Client: How does a binder grip a surface that mixes greasy side chains with acidic ones and bare backbone? That is the problem posed by this biotin/lipoyl attachment domain-containing protein from Actinomycetes.

The target sequence is: MTEIDVVVPRWGLTMDDATFVGWLVQVGDTVGEGEALAEVETDKTTADLPSPAAGVVTATLVAAGDEVVPGQVVGRIAAGPAAPAT

The starting minibinder is: SREDEREYERLHKRLIKALKRFAKLAKRGEATEELRRTFRKAIRLAREAIVVAERMAKKAESEEELREAKRILRVLRSIIGSLIAILRRLEQ

Backbone model:
């Protein structure tokens, strides 16, 4: 099992922070690569936070209303494409 | 519908403001009366937005519109759960 950090992407060249709105998923959910995990509000638009990998959500680290910045870890995915065998 | 979408957008903007204030107040680590007032406002806005999103789902004319309304409902329910959990933790 490999845990992968879900990080806030940089949606624009001048973005300093954004507001975390809410999760679309819960710990224990299976998600695909690129699947929207959460809604985030930037100064220009509402954007979805994409999963960096296929796997299972193992952590959600921020709550509604929290300010988040590009590169911030907000969750974790247990990636297990070859996870087998258990 | 377009009317429901515009109503949702108005509520969403107000909800975001309330969420930002709630998060800042909660960070102080105390369940003050100001935090409780902001909690009640955020909950009211989220509940109103849920009613609108449910109408959007009911009136949806395409699978895409229905999917979007359902995503909105999931986010709104997550927000409410988060607000309740945070307030409960601070009131202990």
């Amino acid at each position: 099992m490999t845990e992968i950090d879900v990080v806030v992407p940089r949606w624009g060249l001048t973005m300093d922070d954004a507001t975390f709105v809410g999760w679309l998923v819960q710990v224990g959910d299976t998600v695909g690569e690129g699947e929207a995990l959460a809604e985030v509000e930037t100064d220009k638009t509402t954007a979805d936070l994409p999963s960096p990998a296929a796997g299972v959500v193992t952590a959600t680290l921020v709550a509604a209303g929290d300010e988040v910045v590009p590169g911030q870890v907000v969750g974790r995915i247990a990636a297990g494409p070859a996870a087998p065998a258990t | 519908s377009r009317e429901d979408e515009r109503e949702y957008e108005r509520l969403h903007k107000r909800l975001i403001k309330a969420l930002k204030r709630f998060a800042k107040l909660a960070k102080r680590g105390e369940a003050t009366e100001e935090l409780r007032r902001t909690f009640r406002k955020a909950i009211r806005l989220a509940r109103e937005a849920i009613v609108v999103a449910e109408r959007m789902a009911k009136k949806a004319e395409s699978e895409e519109e229905l999917r979007e309304a359902k995503r909105i409902l999931r986010v709104l329910r997550s927000i409410i759960g988060s607000l309740i959990a945070i307030l409960r933790r601070l009131e202990q």

Consultant: It has to cover the nonpolar patches while giving polar groups partners. Here, binder helices 1 and 3 lie against the target's strands and its loop from A63 to D66. All structures and outcomes are computed, and none is measured.

Client: Does R to V at position 74, in helix 3, improve binding?

Consultant: No; predicted binding is neither better nor worse, so the starting design stays. Both side chains rest on target L24, suggesting that this contact needs no charge.

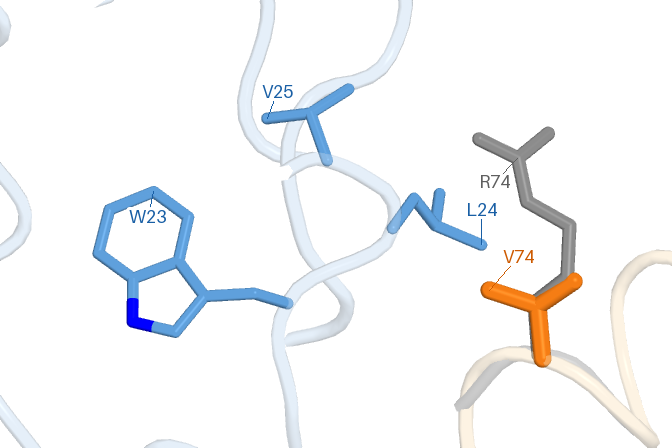
R to V at position 74 beside target W23, L24 and V25, with the old side chain gray, the new orange and the target blue. The close-ups each come from a single predicted structure, whose polar contacts are dashed; a bond that most other predictions lack is treated as absent in the text.

Client: Does S to F at position 82, also in helix 3, hold the target more tightly?

Consultant: Seemingly not; its predicted grip loosens greatly. Serine grazes target A63 and A64, whereas phenylalanine lies against W23 and A63. Despite that contact, the ring may be too bulky here.

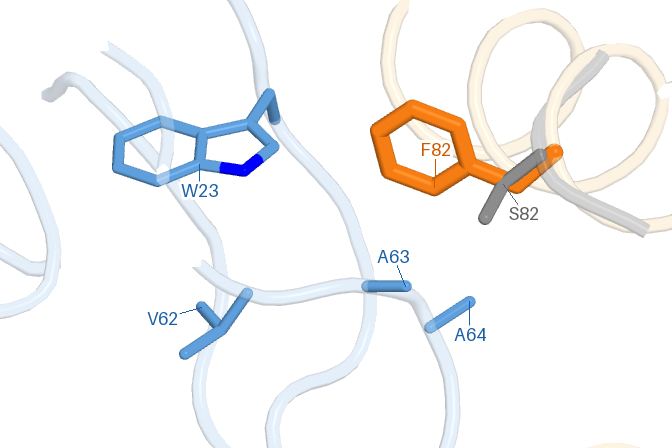
S to F at position 82, near target W23, A63 and A64.

Client: Should H to N at position 12 with I to V at position 16 bind worse?

Consultant: Yes, far worse in the prediction, with no reliable placement on the target. In helix 1, H12 hydrogen-bonds to target E39, and I16 covers target T19, V21 and E41. The shorter replacements may fall short, but their effects cannot be separated.

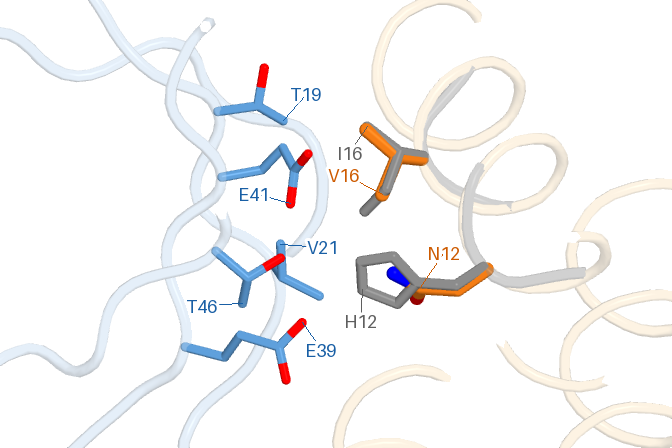
H to N at position 12 and I to V at position 16, overlaid on the earlier pose near target V21, E39 and E41.

Client: Is I to Q at position 79 an improvement?

Consultant: No, a large predicted regression, and the binding arrangement becomes uncertain. This helix 3 isoleucine sits against target V21 and A64, a nonpolar patch that probably offers an amide little.

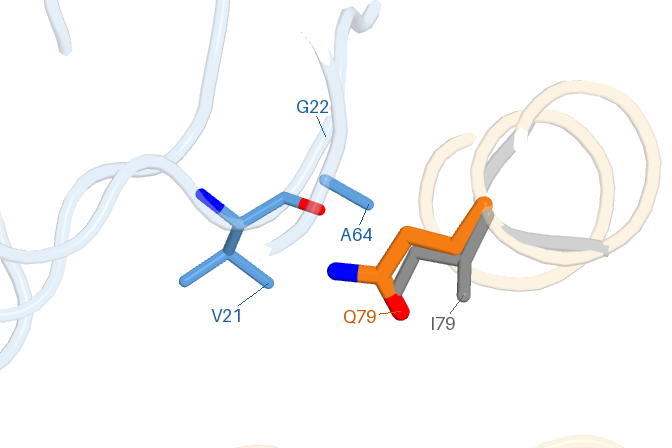
I to Q at position 79, overlaid on the earlier pose near target V21 and A64.

Client: Does H to S at position 12 tighten the hold?

Consultant: Seemingly not; the modelled hold is much weaker, with no dependable pose. Serine can hydrogen-bond, but is probably too short to reach target E39 as histidine does.

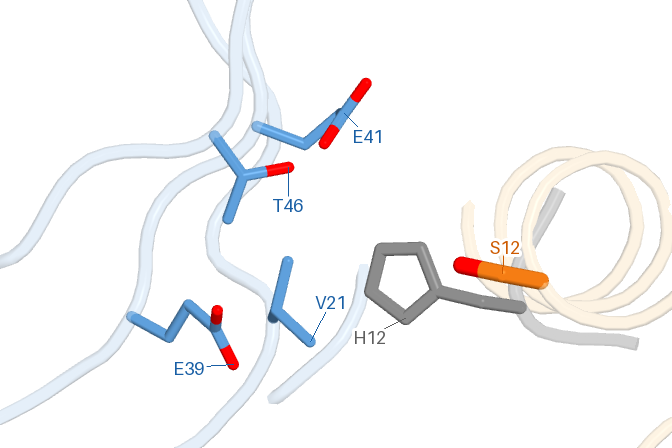
H to S at position 12, near target E39 and E41.

Client: Should K to R at position 20 with A to N at position 23, both in helix 1, weaken binding?

Consultant: Yes, the prediction is far worse. Arginine keeps lysine's contact with target T19 and adds a hydrogen bond. Asparagine stays against target G65, as alanine does, and hydrogen-bonds to its backbone and to D66. However, binder L19 loses target A64, so the new bonds may come at the expense of packing.

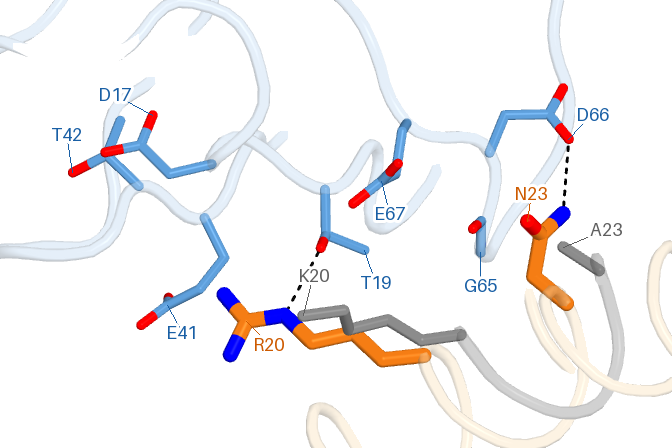
K to R at position 20 and A to N at position 23, near target T19, G65 and D66.

Client: Does A to Y at position 23 improve binding?

Consultant: No, predicted binding falls sharply, and no convincing pose emerges. Alanine fits against target G65, which has no side chain, so the helix probably approaches too closely to admit a ring.

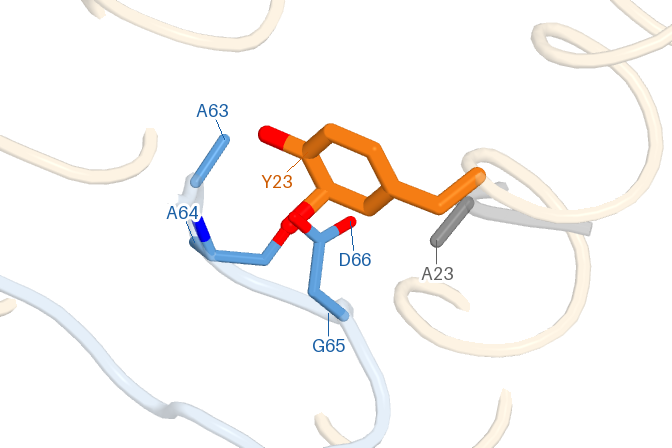
A to Y at position 23, near target G65 and D66.

Client: Does L to F at position 19 with I to Y at position 79 grip more tightly?

Consultant: Seemingly not; the predicted grip is far looser and the placement unclear. L19, in helix 1, and I79 both touch target A64. Aromatic rings may crowd that spot, though either substitution could be responsible.

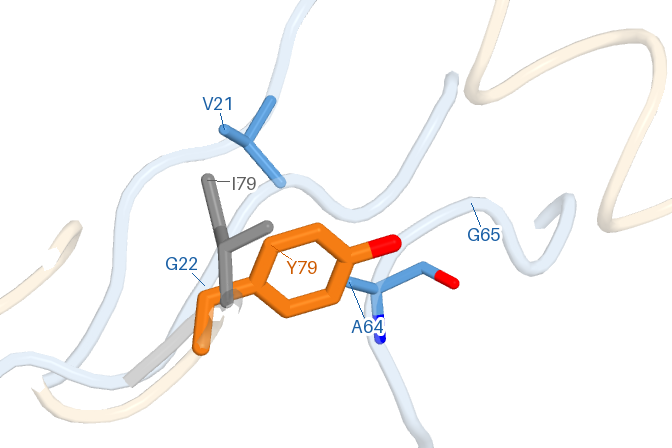
I to Y at position 79, overlaid on the earlier pose near target V21 and A64.

Client: Should L to F at position 19 with K to E at position 24 bind worse?

Consultant: Yes, much worse by prediction, without a trustworthy pose. Phenylalanine may disturb leucine's fit on target A64. Binder K24, in helix 1, only brushes target E67, but glutamate there could repel it. Neither explanation is isolated.

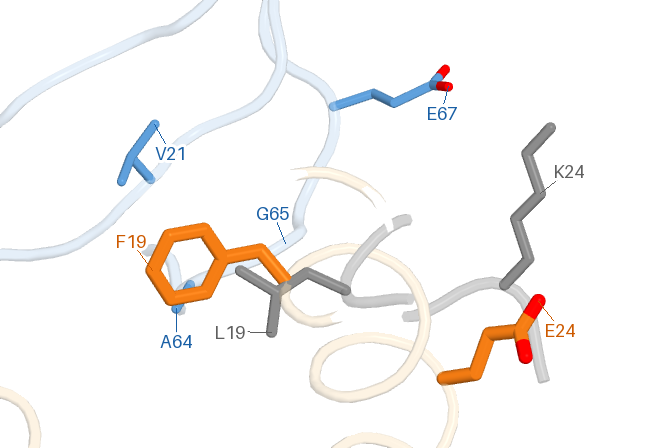
L to F at position 19 and K to E at position 24, near target A64 and E67.

Client: Is I to T at position 86, in helix 3, an improvement?

Consultant: Yes, a predicted improvement, and it becomes the best design so far. Both residues only skim target A63, but binder S78 now rests against target W23, and binder S82 hydrogen-bonds to the backbone of target A64. The smaller, more polar threonine may let the helix settle differently.

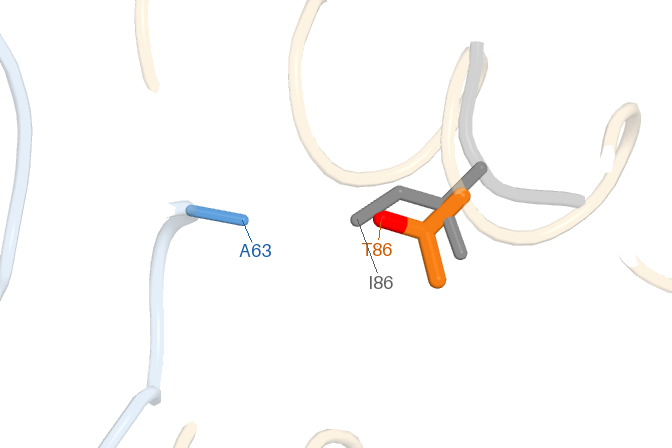
I to T at position 86, near target A63.

Client: With T86 carried forward, does I to M at position 43 with S to N at position 82 hold more tightly?

Consultant: Seemingly not; the computed grip loosens greatly. Position 43, in helix 2, has no lasting target contact either way. Asparagine keeps serine's backbone bond to target A64 and presses on A63 and A64, while binder R74 gains a bond to target L24's backbone. These contacts do not explain the loss.

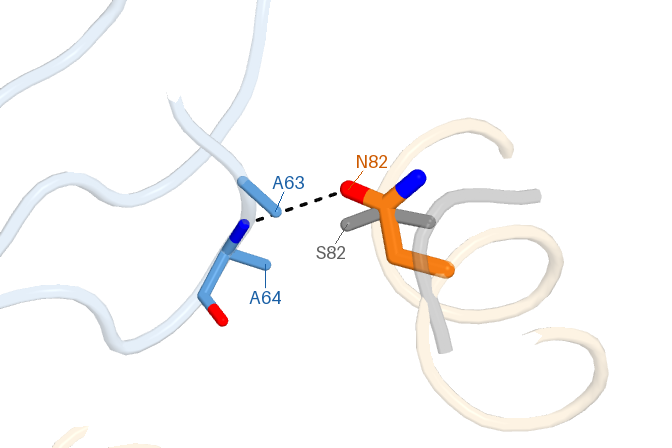
S to N at position 82, near target A63 and A64.

Client: Should L to K at position 11 with A to K at position 23 bind worse than the best design so far?

Consultant: Yes, it is predicted to be far worse. K23 keeps the contact with target G65 and adds a salt bridge to D66. Position 11, in helix 1, stays out of steady contact. Crowding at 23 or a less stable binder fold could outweigh the charge pairing.

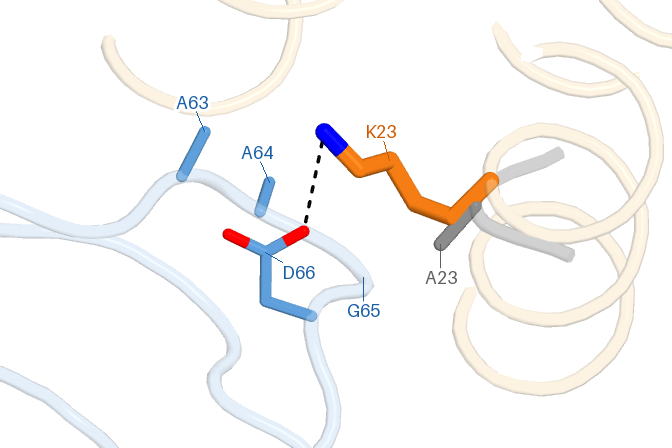
A to K at position 23, near target G65 and D66.

Client: Does L to Q at position 19 improve binding?

Consultant: No, it brings a large predicted regression and an unresolved pose. Glutamine is close to leucine in size, which suggests that target A64 needs a nonpolar partner.

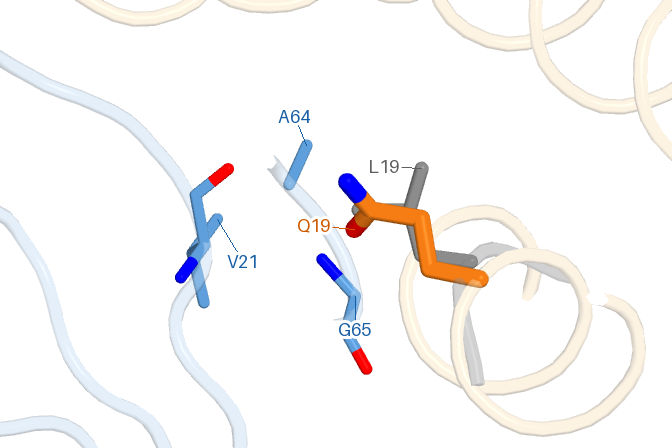
L to Q at position 19, overlaid on the earlier pose near target V21 and A64.

Client: Does H to L at position 12 with R to H at position 74 tighten the grip?

Consultant: Seemingly not; the modelled grip is far weaker, with no reliable placement. Leucine cannot supply histidine's hydrogen bond to target E39. That is a plausible cause, although replacing the arginine against target L24 may contribute.

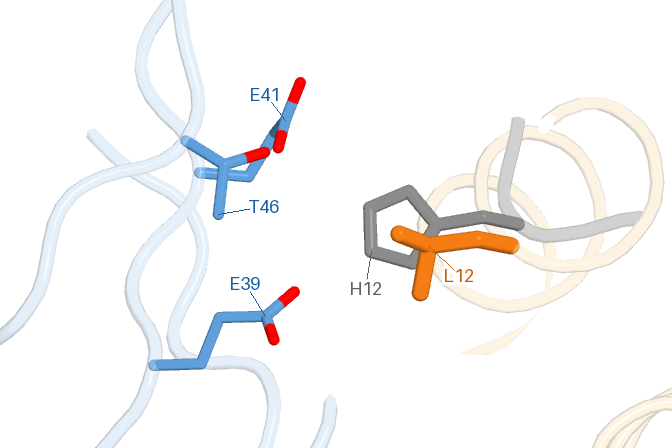
H to L at position 12, overlaid on the earlier pose near target E39 and E41.

Client: Should K to R at position 20 with V to L at position 75 bind worse?

Consultant: No, it is expected to bind better, and both substitutions join T86 in the best design so far. Arginine again adds a hydrogen bond to target T19. In helix 3, valine touches target L24 and E39, while the longer leucine also reaches V21 and G22. Binder S78 loses its packing against target W23. Fuller coverage of the strand may help, but neither substitution can take sole credit.

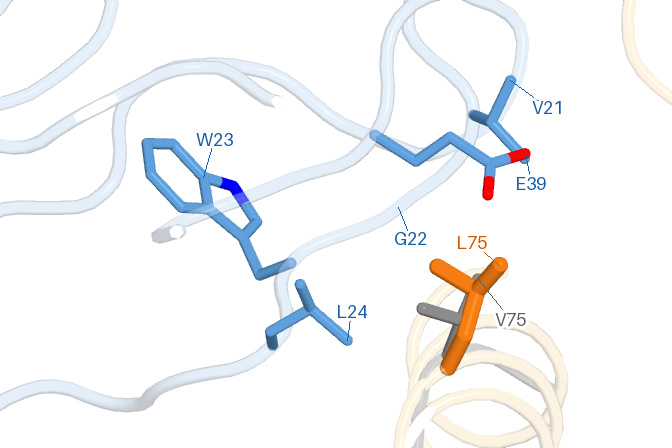
V to L at position 75, near target V21, G22, L24 and E39.

Client: Is L to Q at position 19 with R to I at position 74 an improvement?

Consultant: No, a steep predicted regression, with the pose in doubt. R74 now scarcely meets target W23 and L24, whereas L19 packs against target A64. Glutamine at 19 is very costly alone, so it probably suffices to explain this.

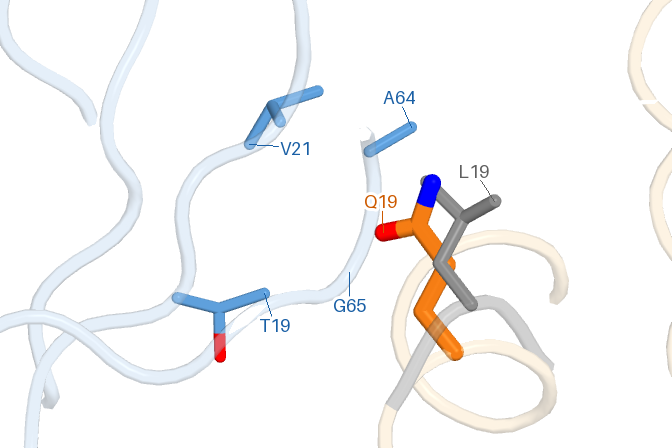
L to Q at position 19, overlaid on the earlier pose near target V21 and A64.

Client: Which design is best overall?

Consultant: The one with I to T at position 86, K to R at position 20 and V to L at position 75. It is predicted to bind far better than the start, with a confidently modelled interface.

Its sequence is: SREDEREYERLHKRLIKALRRFAKLAKRGEATEELRRTFRKAIRLAREAIVVAERMAKKAESEEELREAKRILRLLRSIIGSLIATLRRLEQ

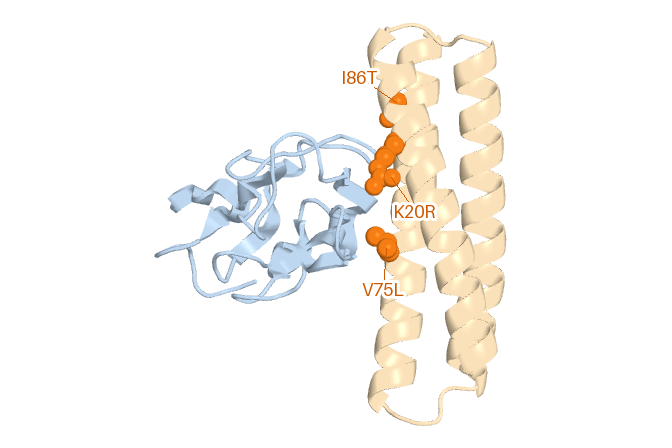
The final complex, with the target pale blue, the binder pale orange and the substituted side chains as orange spheres.

Client: What does this target want from a binder?

Consultant: The predictions favor aliphatic side chains at binder positions 16, 19, 75 and 79, covering target V21, L24 and A64, with little alanine at 23 against target G65. Around these, binder H12 bonds to target E39, R20 to T19, and R71 pairs with E39 and D48. Binder serines 78 and 82 bond to the backbone of target W23 and A64. Threonine is favored over isoleucine at 86, and position 74 tolerates valine.

The predictions argue against replacing H12, putting glutamine at 19 or 79, or enlarging 23 or 82. Extra hydrogen bonds and salt bridges also appear in variants predicted to bind far worse, so judge them by how the whole interface fits.